# Design review: an antibody Fv against a Leucobacter luti helix-turn-helix protein

Target sequence: MRTFGDNVRAQRMQRGLSQQVISADLHMDQSFFASIERGKRNLTFKTAQKIADGLDVDLLTLLTLAPELPNDKNKEGSPT

Starting Fv: VH: EVKLQESGPSLVKPSQTLSLTCSVTGDSTLTNYWSWIRQFPGNRLEYMGFVGPRRLPLYNPSLKSRISITRDTSKNQYYLDLNSVTTEDTAVYYCANTGLDYWGQGTTVTVSS VL: DIELTQSPATLSVTPGNSVSISCRASQSPTNEDEKENKFWYQQKSHESPRLLIKYISTLESGIPSRFSGSGSGTDFTLSINSVETEDLAVYFCQQNHNSIATFGGGTKLEIK

Co-folded model of the target and the binder:
């Protein structure tokens, strides 16, 4: 769940949204959402899918180990 | 990859409603939250608000009940309505994602009699 | 009610010299998760703003390494090492508060 939480945080930060705003948009308790980002929750597949749907990303994207989080200085070659 | 294009009238009379459209093309899977920003003469930027996928908008309190931001997901279009405009609303209007790393080219709107 | 104060308002520099632009927020964002949401933009004549620096110090992809950012608390700074003539622009700082962006008043960089 740590990888999922990190990826959720990255997707939220990319959108410039606070935990308060995104959790309200997801109809989710803010404290519960914050604990998900910290990796402190065992999630059902249904809850994880709900977050992915709300962020409009594939669940697999949120479950996959990213080489690095947003602000990656080491990623090369994406535009070419 | 993501392209944003503003469209709408360039001249609006005082007391009317300013209505603008943002058309989004390309890979829009990076964000589902879209915002409007305006730039006044003299360069000052003002964030107006955004709309998300469940049509839960958030507006700058400075605009209060004058502003409405809506979306039509079937057209990949997002709309700004600003009611009861005055000459103080003369500005360049931009659409952008809420991360503010993708901006349209802007459209100039003049409010004049 | 957060106000961003940018200084200086205008900066005139000879190419090859280095400059710094300061931004000060009147207060920190209410939400703890927004405290590092501090950004810098460049706007050239007749163009839309372009993101340069995200999250205080992270360089946006495609931005020359002569641009850098730093900061702590309510103060953050854009630095341009060895200014080039194409750096002629207005520069804006930005901070989030309750998911609403607030921009500084801008700094006009002029090339001597």
């Amino acid at each position: 769940m740590r990888t999922f939480g990190d990826n959720v945080r990255a997707q939220r930060m990319q959108r410039g949204l606070s935990q308060q705003v995104i959790s309200a948009d997801l109809h989710m308790d803010q404290s519960f959402f914050a604990s998900i980002e910290r990796g402190k929750r065992n999630l059902t597949f249904k809850t994880a899918q709900k977050i992915a749907d709300g962020l409009d990303v594939d669940l697999l994207t949120l479950l996959t180990l990213a080489p690095e989080l947003p602000n990656d200085k080491n990623k090369e070659g994406s535009p070419t | 990859e993501v392209k944003l294009q503003e469209s709408g009238p360039s001249l609006v009379k005082p007391s009317q409603t300013l209505s603008l459209t943002c058309s989004v093309t390309g890979d829009s899977t990076l964000t589902n939250y879209w915002s409007w920003i305006r730039q006044f003469p003299g360069n000052r930027l003002e964030y107006m608000g955004f709309v998300g996928p469940r049509r839960l908008p958030l507006y700058n309190p400075s605009l209060k009940s004058r502003i409405s931001i809506t979306r039509d997901t079937s057209k990949n279009q997002y709309y700004l309505d600003l009611n009861s405009v005055t000459t103080e609303d003369t500005a360049v209007y931009y659409c952008a994602n809420t991360g503010l790393d993708y901006w349209g080219q802007g459209t100039t709107v003049t409010v004049s009699s | 009610d957060i106000e961003l104060t940018q200084s200086p308002a205008t900066l005139s520099v000879t190419p090859g010299n280095s400059v710094s632009i300061s931004c000060r927020a009147s207060q920190s964002p209410t939400n703890e998760d927004e405290k590092e949401n501090k950004f810098w933009y460049q706007q050239k004549s007749h163009e839309s703003p372009r993101l340069l620096i995200k999250y205080i110090s992270t360089l946006e992809s495609g931005i020359p390494s002569r641009f850098s950012g730093s900061g702590s608390g309510t103060d953050f700074t854009l630095s341009i090492n060895s200014v080039e003539t194409e750096d002629l622009a207005v520069y804006f700082c930005q901070q989030n508060h309750n998911s609403i962006a607030t921009f500084g008043g801008g700094t006009k960089l002029e090339i001597k």

The target is a helix-turn-helix protein from Leucobacter luti, possibly a single domain of it. The starting Fv sits over the target's G16–S18 loop and flanking helices, reaching across to G54–D56. Numbering is sequential along each chain, not by an antibody scheme. All structures and outcomes are model predictions, untested by experiment.

## Round 1: heavy-chain T98I + light-chain H97L

Heavy-chain T98, in CDR-H3, hydrogen-bonds to the target's R15 backbone; light-chain H97, in CDR-L3, makes no steady contact. The variant is predicted to bind more tightly than the start and becomes the running best.

The pose shifts: I98 rests against target L17 and V21, heavy-chain Y33 and F50 gain contact with V21, and light-chain E32 pairs with target R38. Better hydrophobic packing is a plausible reason, though neither substitution is isolated.

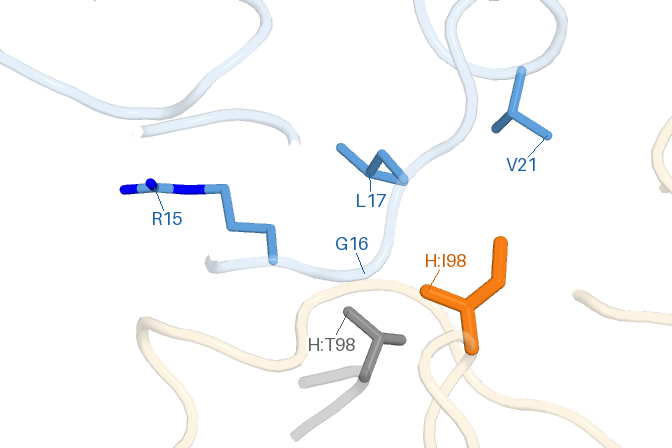
Heavy-chain T98I near target R15, L17 and V21, with the old side chain gray, the new one orange and target residues blue. Dashes in these pictures mark polar contacts in a single prediction; the discussion ignores those that don't recur across predictions.

## Round 2: light-chain K35E

K35, in CDR-L1, has no lasting target contact. For binding, K35E is predicted to be detrimental and is dropped.

E35 finds no partner either, but the pose moves, separating light-chain E32 from target R38 and loosening light-chain D33's hold. Another negative charge may disturb this already acidic loop.

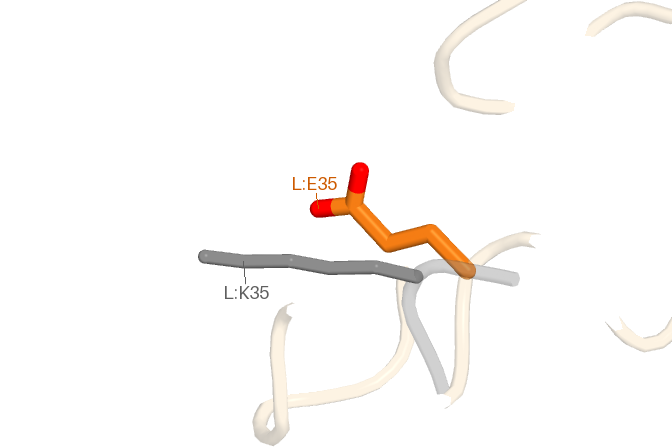
Light-chain K35E, with no target residue close enough to draw.

## Round 3: heavy-chain F50L + light-chain D33G

Heavy-chain F50, in CDR-H2, lies against target V21. Light-chain D33 touches target S18 and hydrogen-bonds to Q30 and the Q19 and Q20 backbones. With both substitutions applied, predicted binding is reduced; neither is kept.

In a shifted pose, L50 and G33 only graze the target. Smaller residues probably give up more than heavy-chain L56 gains against target A24 and D25.

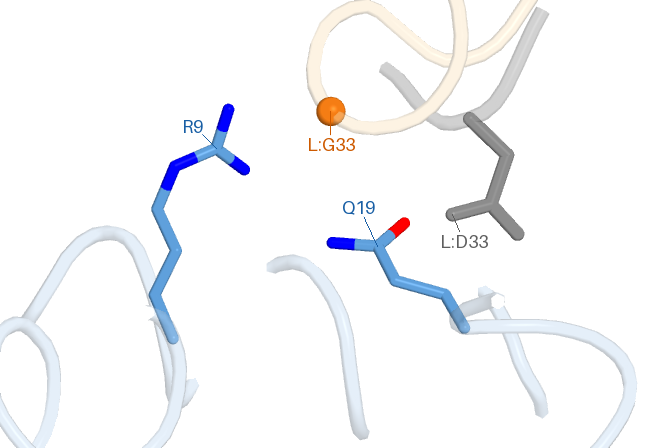
Light-chain D33G near target R9 and Q19, with the old binder laid onto the new pose.

## Round 4: heavy-chain L30S + light-chain E36Y

Heavy-chain L30, in CDR-H1, touches target Q14; light-chain E36, in CDR-L1, forms a salt bridge with target R9. The pair is computed to be strongly unfavorable for binding and is discarded.

No reliable pose emerges. Tyrosine cannot replace the charge pairing with R9, a possible cause, although L30S may contribute.

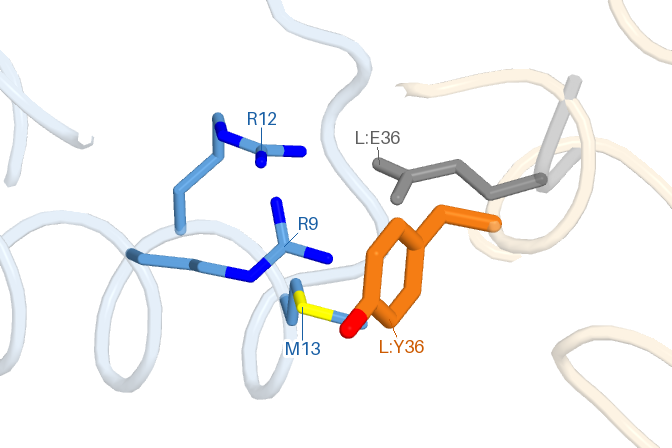
Light-chain E36Y, overlaid on the earlier pose near target R9, R12 and M13.

## Round 5: heavy-chain I98T + light-chain E36K

Heavy-chain I98 covers target L17 and V21, while light-chain E36 pairs with target R9. The substitutions severely compromise predicted affinity, so the running best stands.

The variant cannot be placed with confidence. Threonine presumably surrenders hydrophobic contact, while lysine would bring positive charge toward an arginine.

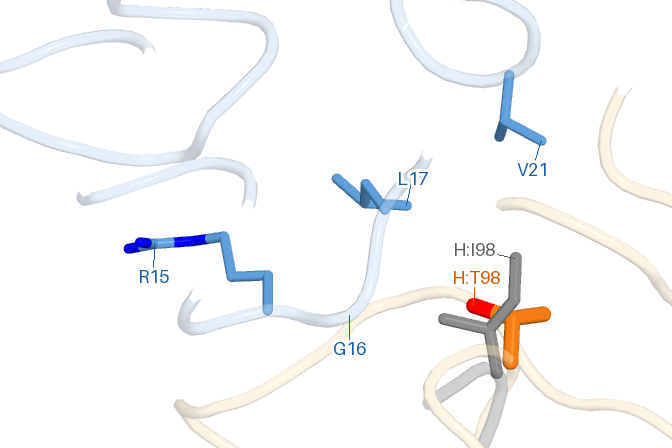
Heavy-chain I98T, overlaid on the earlier pose near target L17 and V21.

## Round 6: heavy-chain Y33W + light-chain N31D

Heavy-chain Y33, in CDR-H1, lies against target L17 and V21 and hydrogen-bonds to D25. Light-chain N31, in CDR-L1, brushes target Q30. The variant is expected to bind far less tightly than the running best and is dropped.

Its pose is uncertain. Tryptophan is bulkier and lacks tyrosine's hydroxyl, and aspartate makes CDR-L1 more acidic; either could matter.

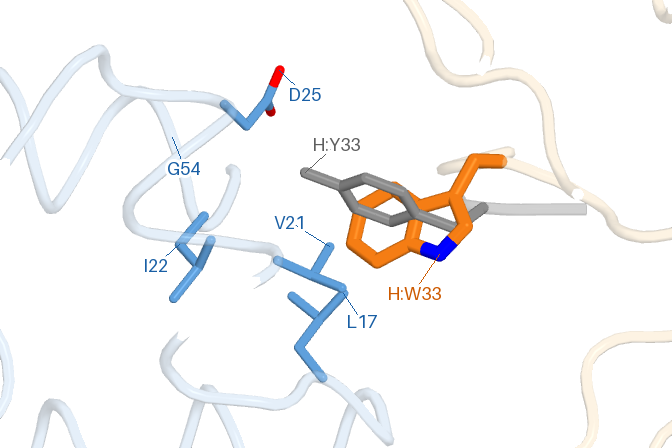
Heavy-chain Y33W, overlaid on the earlier pose near target L17, V21 and D25.

## Round 7: heavy-chain I98F + G99E

In CDR-H3, I98 contacts target L17 and V21, and G99 skims target R15 and G16. For binding, the pair is predicted to be highly detrimental and is not kept.

There is no dependable structure to interpret, but larger side chains may crowd the target's loop.

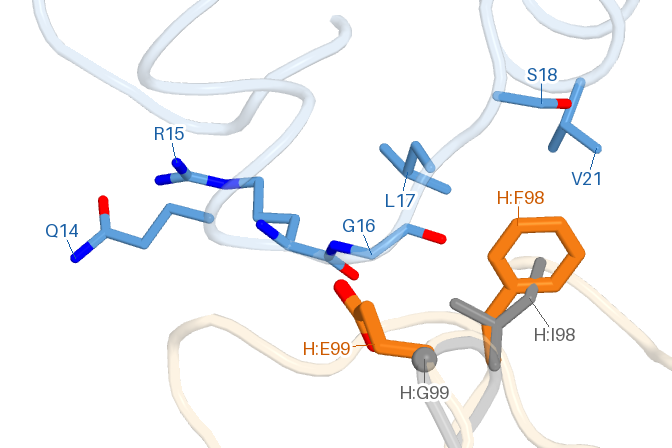
Heavy-chain I98F + G99E, overlaid on the earlier pose near target R15, G16, L17 and V21.

## Round 8: heavy-chain I98S + light-chain E36N

Heavy-chain I98 meets target L17 and V21; light-chain E36 bridges to target R9. With these substitutions applied, modelled binding is sharply reduced, and the running best stays.

No convincing pose results. Small, polar serine and uncharged asparagine probably forfeit the packing and the salt bridge, respectively.

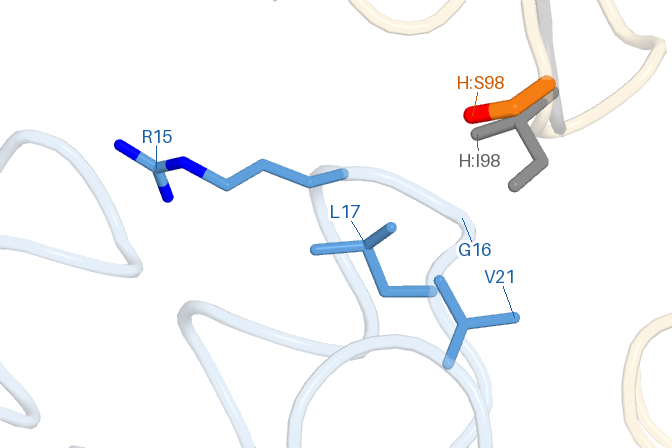
Heavy-chain I98S, overlaid on the earlier pose near target L17 and V21.

## Round 9: heavy-chain T29V + R55E

T29, in CDR-H1, lightly touches target R15; R55, in CDR-H2, has no stable target partner. The pair is predicted to be favorable for binding and joins the running best.

Neither new residue holds the target. As the pose shifts, light-chain D33 pairs with target R12 and light-chain Y55 hydrogen-bonds to the target's M13 backbone, while light-chain E32 releases target R38. The benefit seems indirect, and the contacts do not establish its cause.

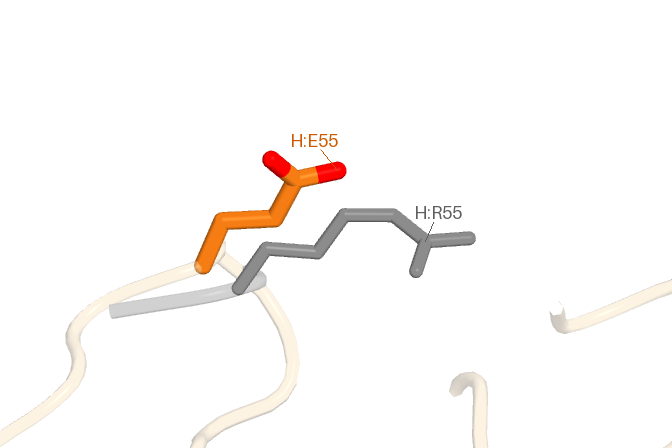
Heavy-chain R55E, with no target residue close enough to draw.

## Round 10: heavy-chain Y33V + light-chain Y55M

Heavy-chain Y33 spans target L17, V21 and D25. Light-chain Y55, in CDR-L2, leans on target M13 and hydrogen-bonds to its backbone. The substitutions greatly compromise computed affinity and are discarded.

The binding geometry is unresolved. Losing the aromatic rings and their hydroxyls likely costs both packing and hydrogen bonding.

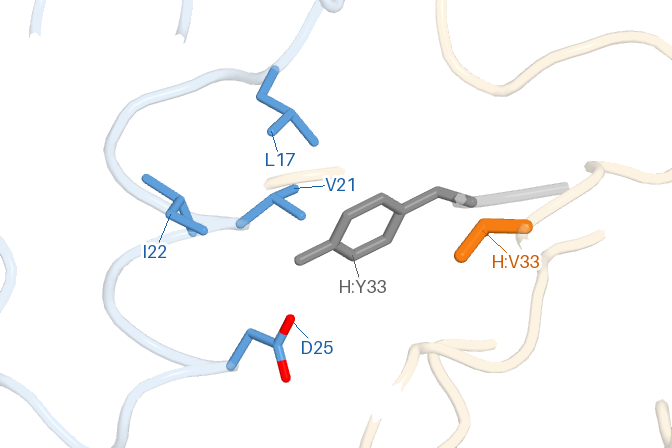
Heavy-chain Y33V, overlaid on the earlier pose near target L17, V21 and D25.

## Round 11: heavy-chain G52S

G52, in CDR-H2, makes no steady target contact. The G52S variant is expected to bind more tightly than the running best and replaces it.

S52 hydrogen-bonds to target D25, and heavy-chain R54 gains contact with target L26. The small hydroxyl apparently fits beside a carboxylate already held by heavy-chain Y33 and R54, adding a donor without displacing them.

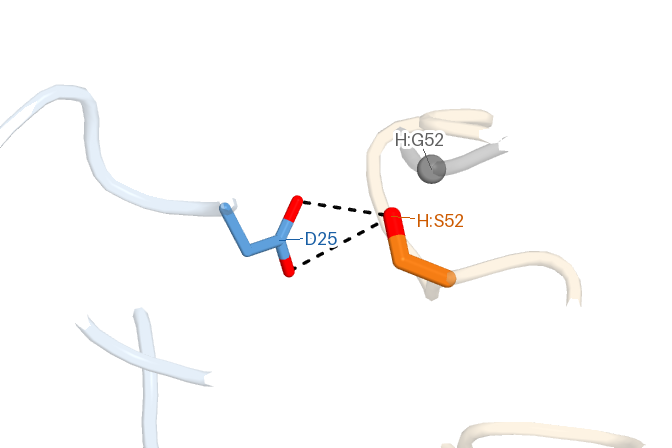
Heavy-chain G52S beside target D25.

## Round 12: heavy-chain T31R + light-chain K35E

Heavy-chain T31, in CDR-H1, rests against target D56; light-chain K35 has no persistent contact. For binding, the combination is predicted to be detrimental and is dropped.

R31 forms a salt bridge with D56, while E35 remains unengaged. Light-chain D33 trades its bonds to target R12 and Q19 for a salt bridge with R38. Given round 2, K35E is the likelier liability.

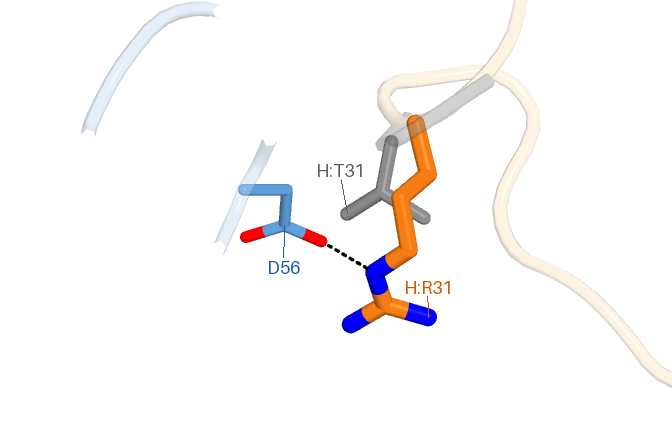
Heavy-chain T31R beside target D56.

## Round 13: heavy-chain R54H + light-chain N98S

Heavy-chain R54, in CDR-H2, forms a salt bridge with target D25, touches L26 and hydrogen-bonds to the G54 backbone. Light-chain N98, in CDR-L3, grazes target Q20. The pair is modelled as very unfavorable for binding and is not kept.

H54 retains only packing against D25, S98 still grazes Q20, and light-chain D33 loses its bridge to target R12. Shorter, mostly neutral histidine is the likelier cause, though it is not tested alone.

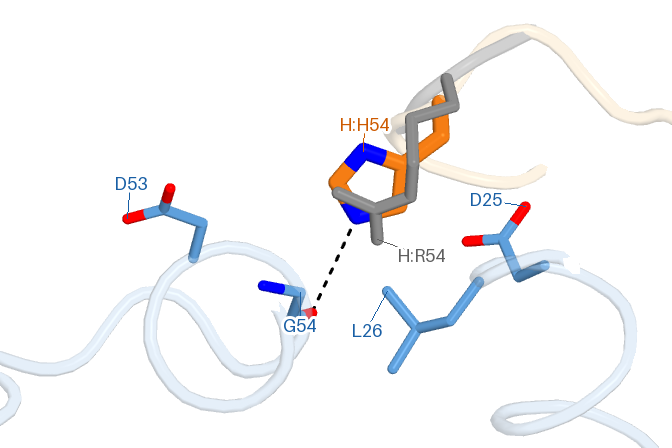
Heavy-chain R54H near target D25, L26 and G54.

## Round 14: heavy-chain T31R

T31, which touches target D56, now changes alone. The substitution leaves predicted affinity about the same and is not carried forward.

R31 again pairs with D56, perhaps only repaying the cost of desolvating and ordering a long, charged side chain. This further implicates light-chain K35E in round 12.

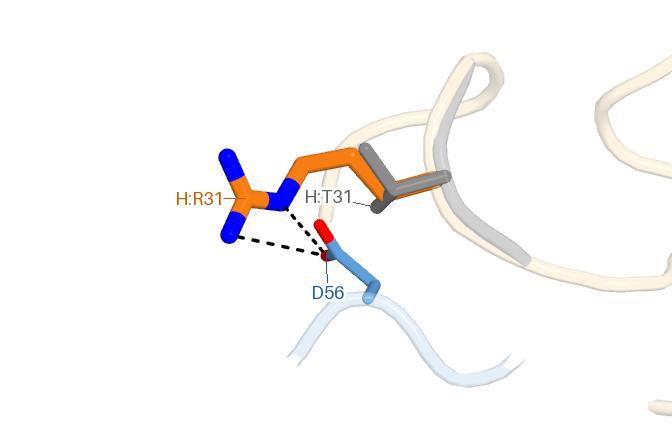
Heavy-chain T31R beside target D56.

## Round 15: heavy-chain Y33E + I98Y

Y33 contacts target L17, V21 and D25, and I98 also touches L17. The variant is predicted to bind far less tightly than the running best and is discarded.

No trustworthy pose is found. Glutamate may repel D25 and suit the hydrophobic patch poorly, while tyrosine may be too large at position 98.

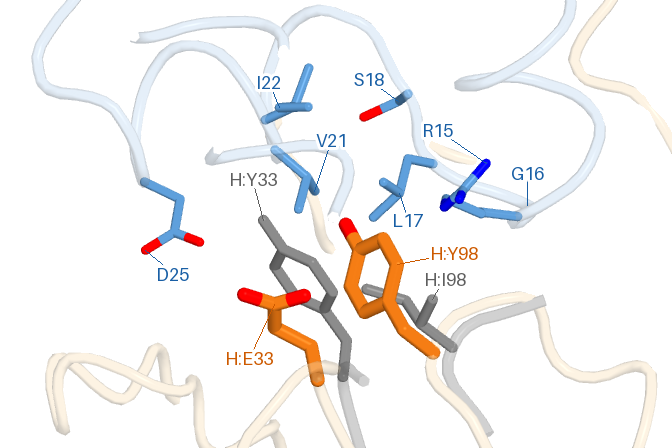
Heavy-chain Y33E + I98Y, overlaid on the earlier pose near target L17, V21 and D25.

## Round 16: heavy-chain L30T

By now, L30 has no steady target contact. For binding, L30T is predicted to be roughly neutral, and the running best stands.

T30 is likewise unengaged, which probably explains the tolerance.

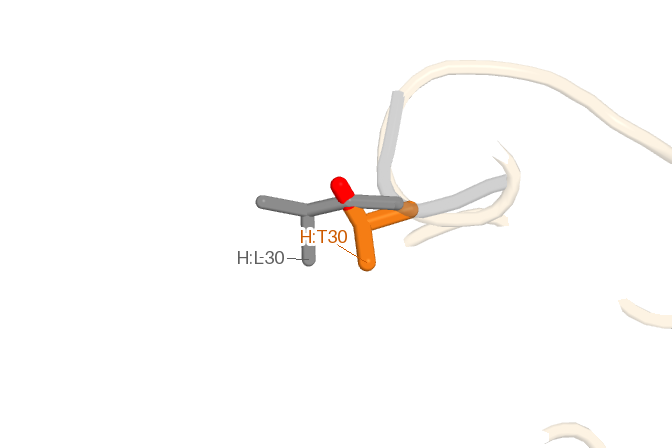
Heavy-chain L30T, with no target residue close enough to draw.

## The resulting design

The overall best, from round 11, carries heavy-chain T29V + G52S + R55E + T98I and light-chain H97L. It is predicted to bind far better than the start, with moderate confidence in the modelled interface.

Final Fv: VH: EVKLQESGPSLVKPSQTLSLTCSVTGDSVLTNYWSWIRQFPGNRLEYMGFVSPRELPLYNPSLKSRISITRDTSKNQYYLDLNSVTTEDTAVYYCANIGLDYWGQGTTVTVSS VL: DIELTQSPATLSVTPGNSVSISCRASQSPTNEDEKENKFWYQQKSHESPRLLIKYISTLESGIPSRFSGSGSGTDFTLSINSVETEDLAVYFCQQNLNSIATFGGGTKLEIK

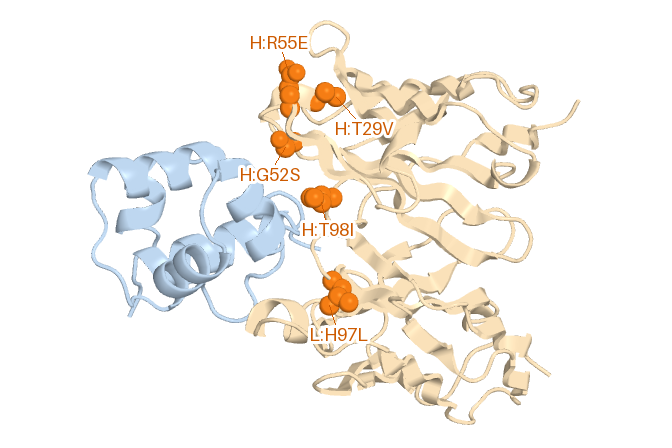
The final complex, with the target pale blue, the binder pale orange and side chains that differ from the start as orange spheres.

## What this target wants

The predictions favor hydrophobic cover for target L17 and V21, supplied by heavy-chain Y33, F50 and I98. Position 98 appears to suit a medium-sized aliphatic residue, and position 33 a tyrosine, although both were only changed alongside other positions.

Around target D25, they favor hydrogen-bond donors and positive charge: heavy-chain Y33, a small hydroxyl at S52 and the long arginine at R54. G52S is the only gain isolated to one substitution. On the light chain, they favor acidic D33 and E36 opposite target R12 and R9, and aromatic Y55 against target M13.

They argue against light-chain K35E and, on evidence from paired substitutions, against bulky residues at heavy-chain 98 and 99, small polar ones at 98, and replacing heavy-chain Y33, heavy-chain R54 or light-chain E36. An added salt bridge to target D56 brings no clear predicted gain.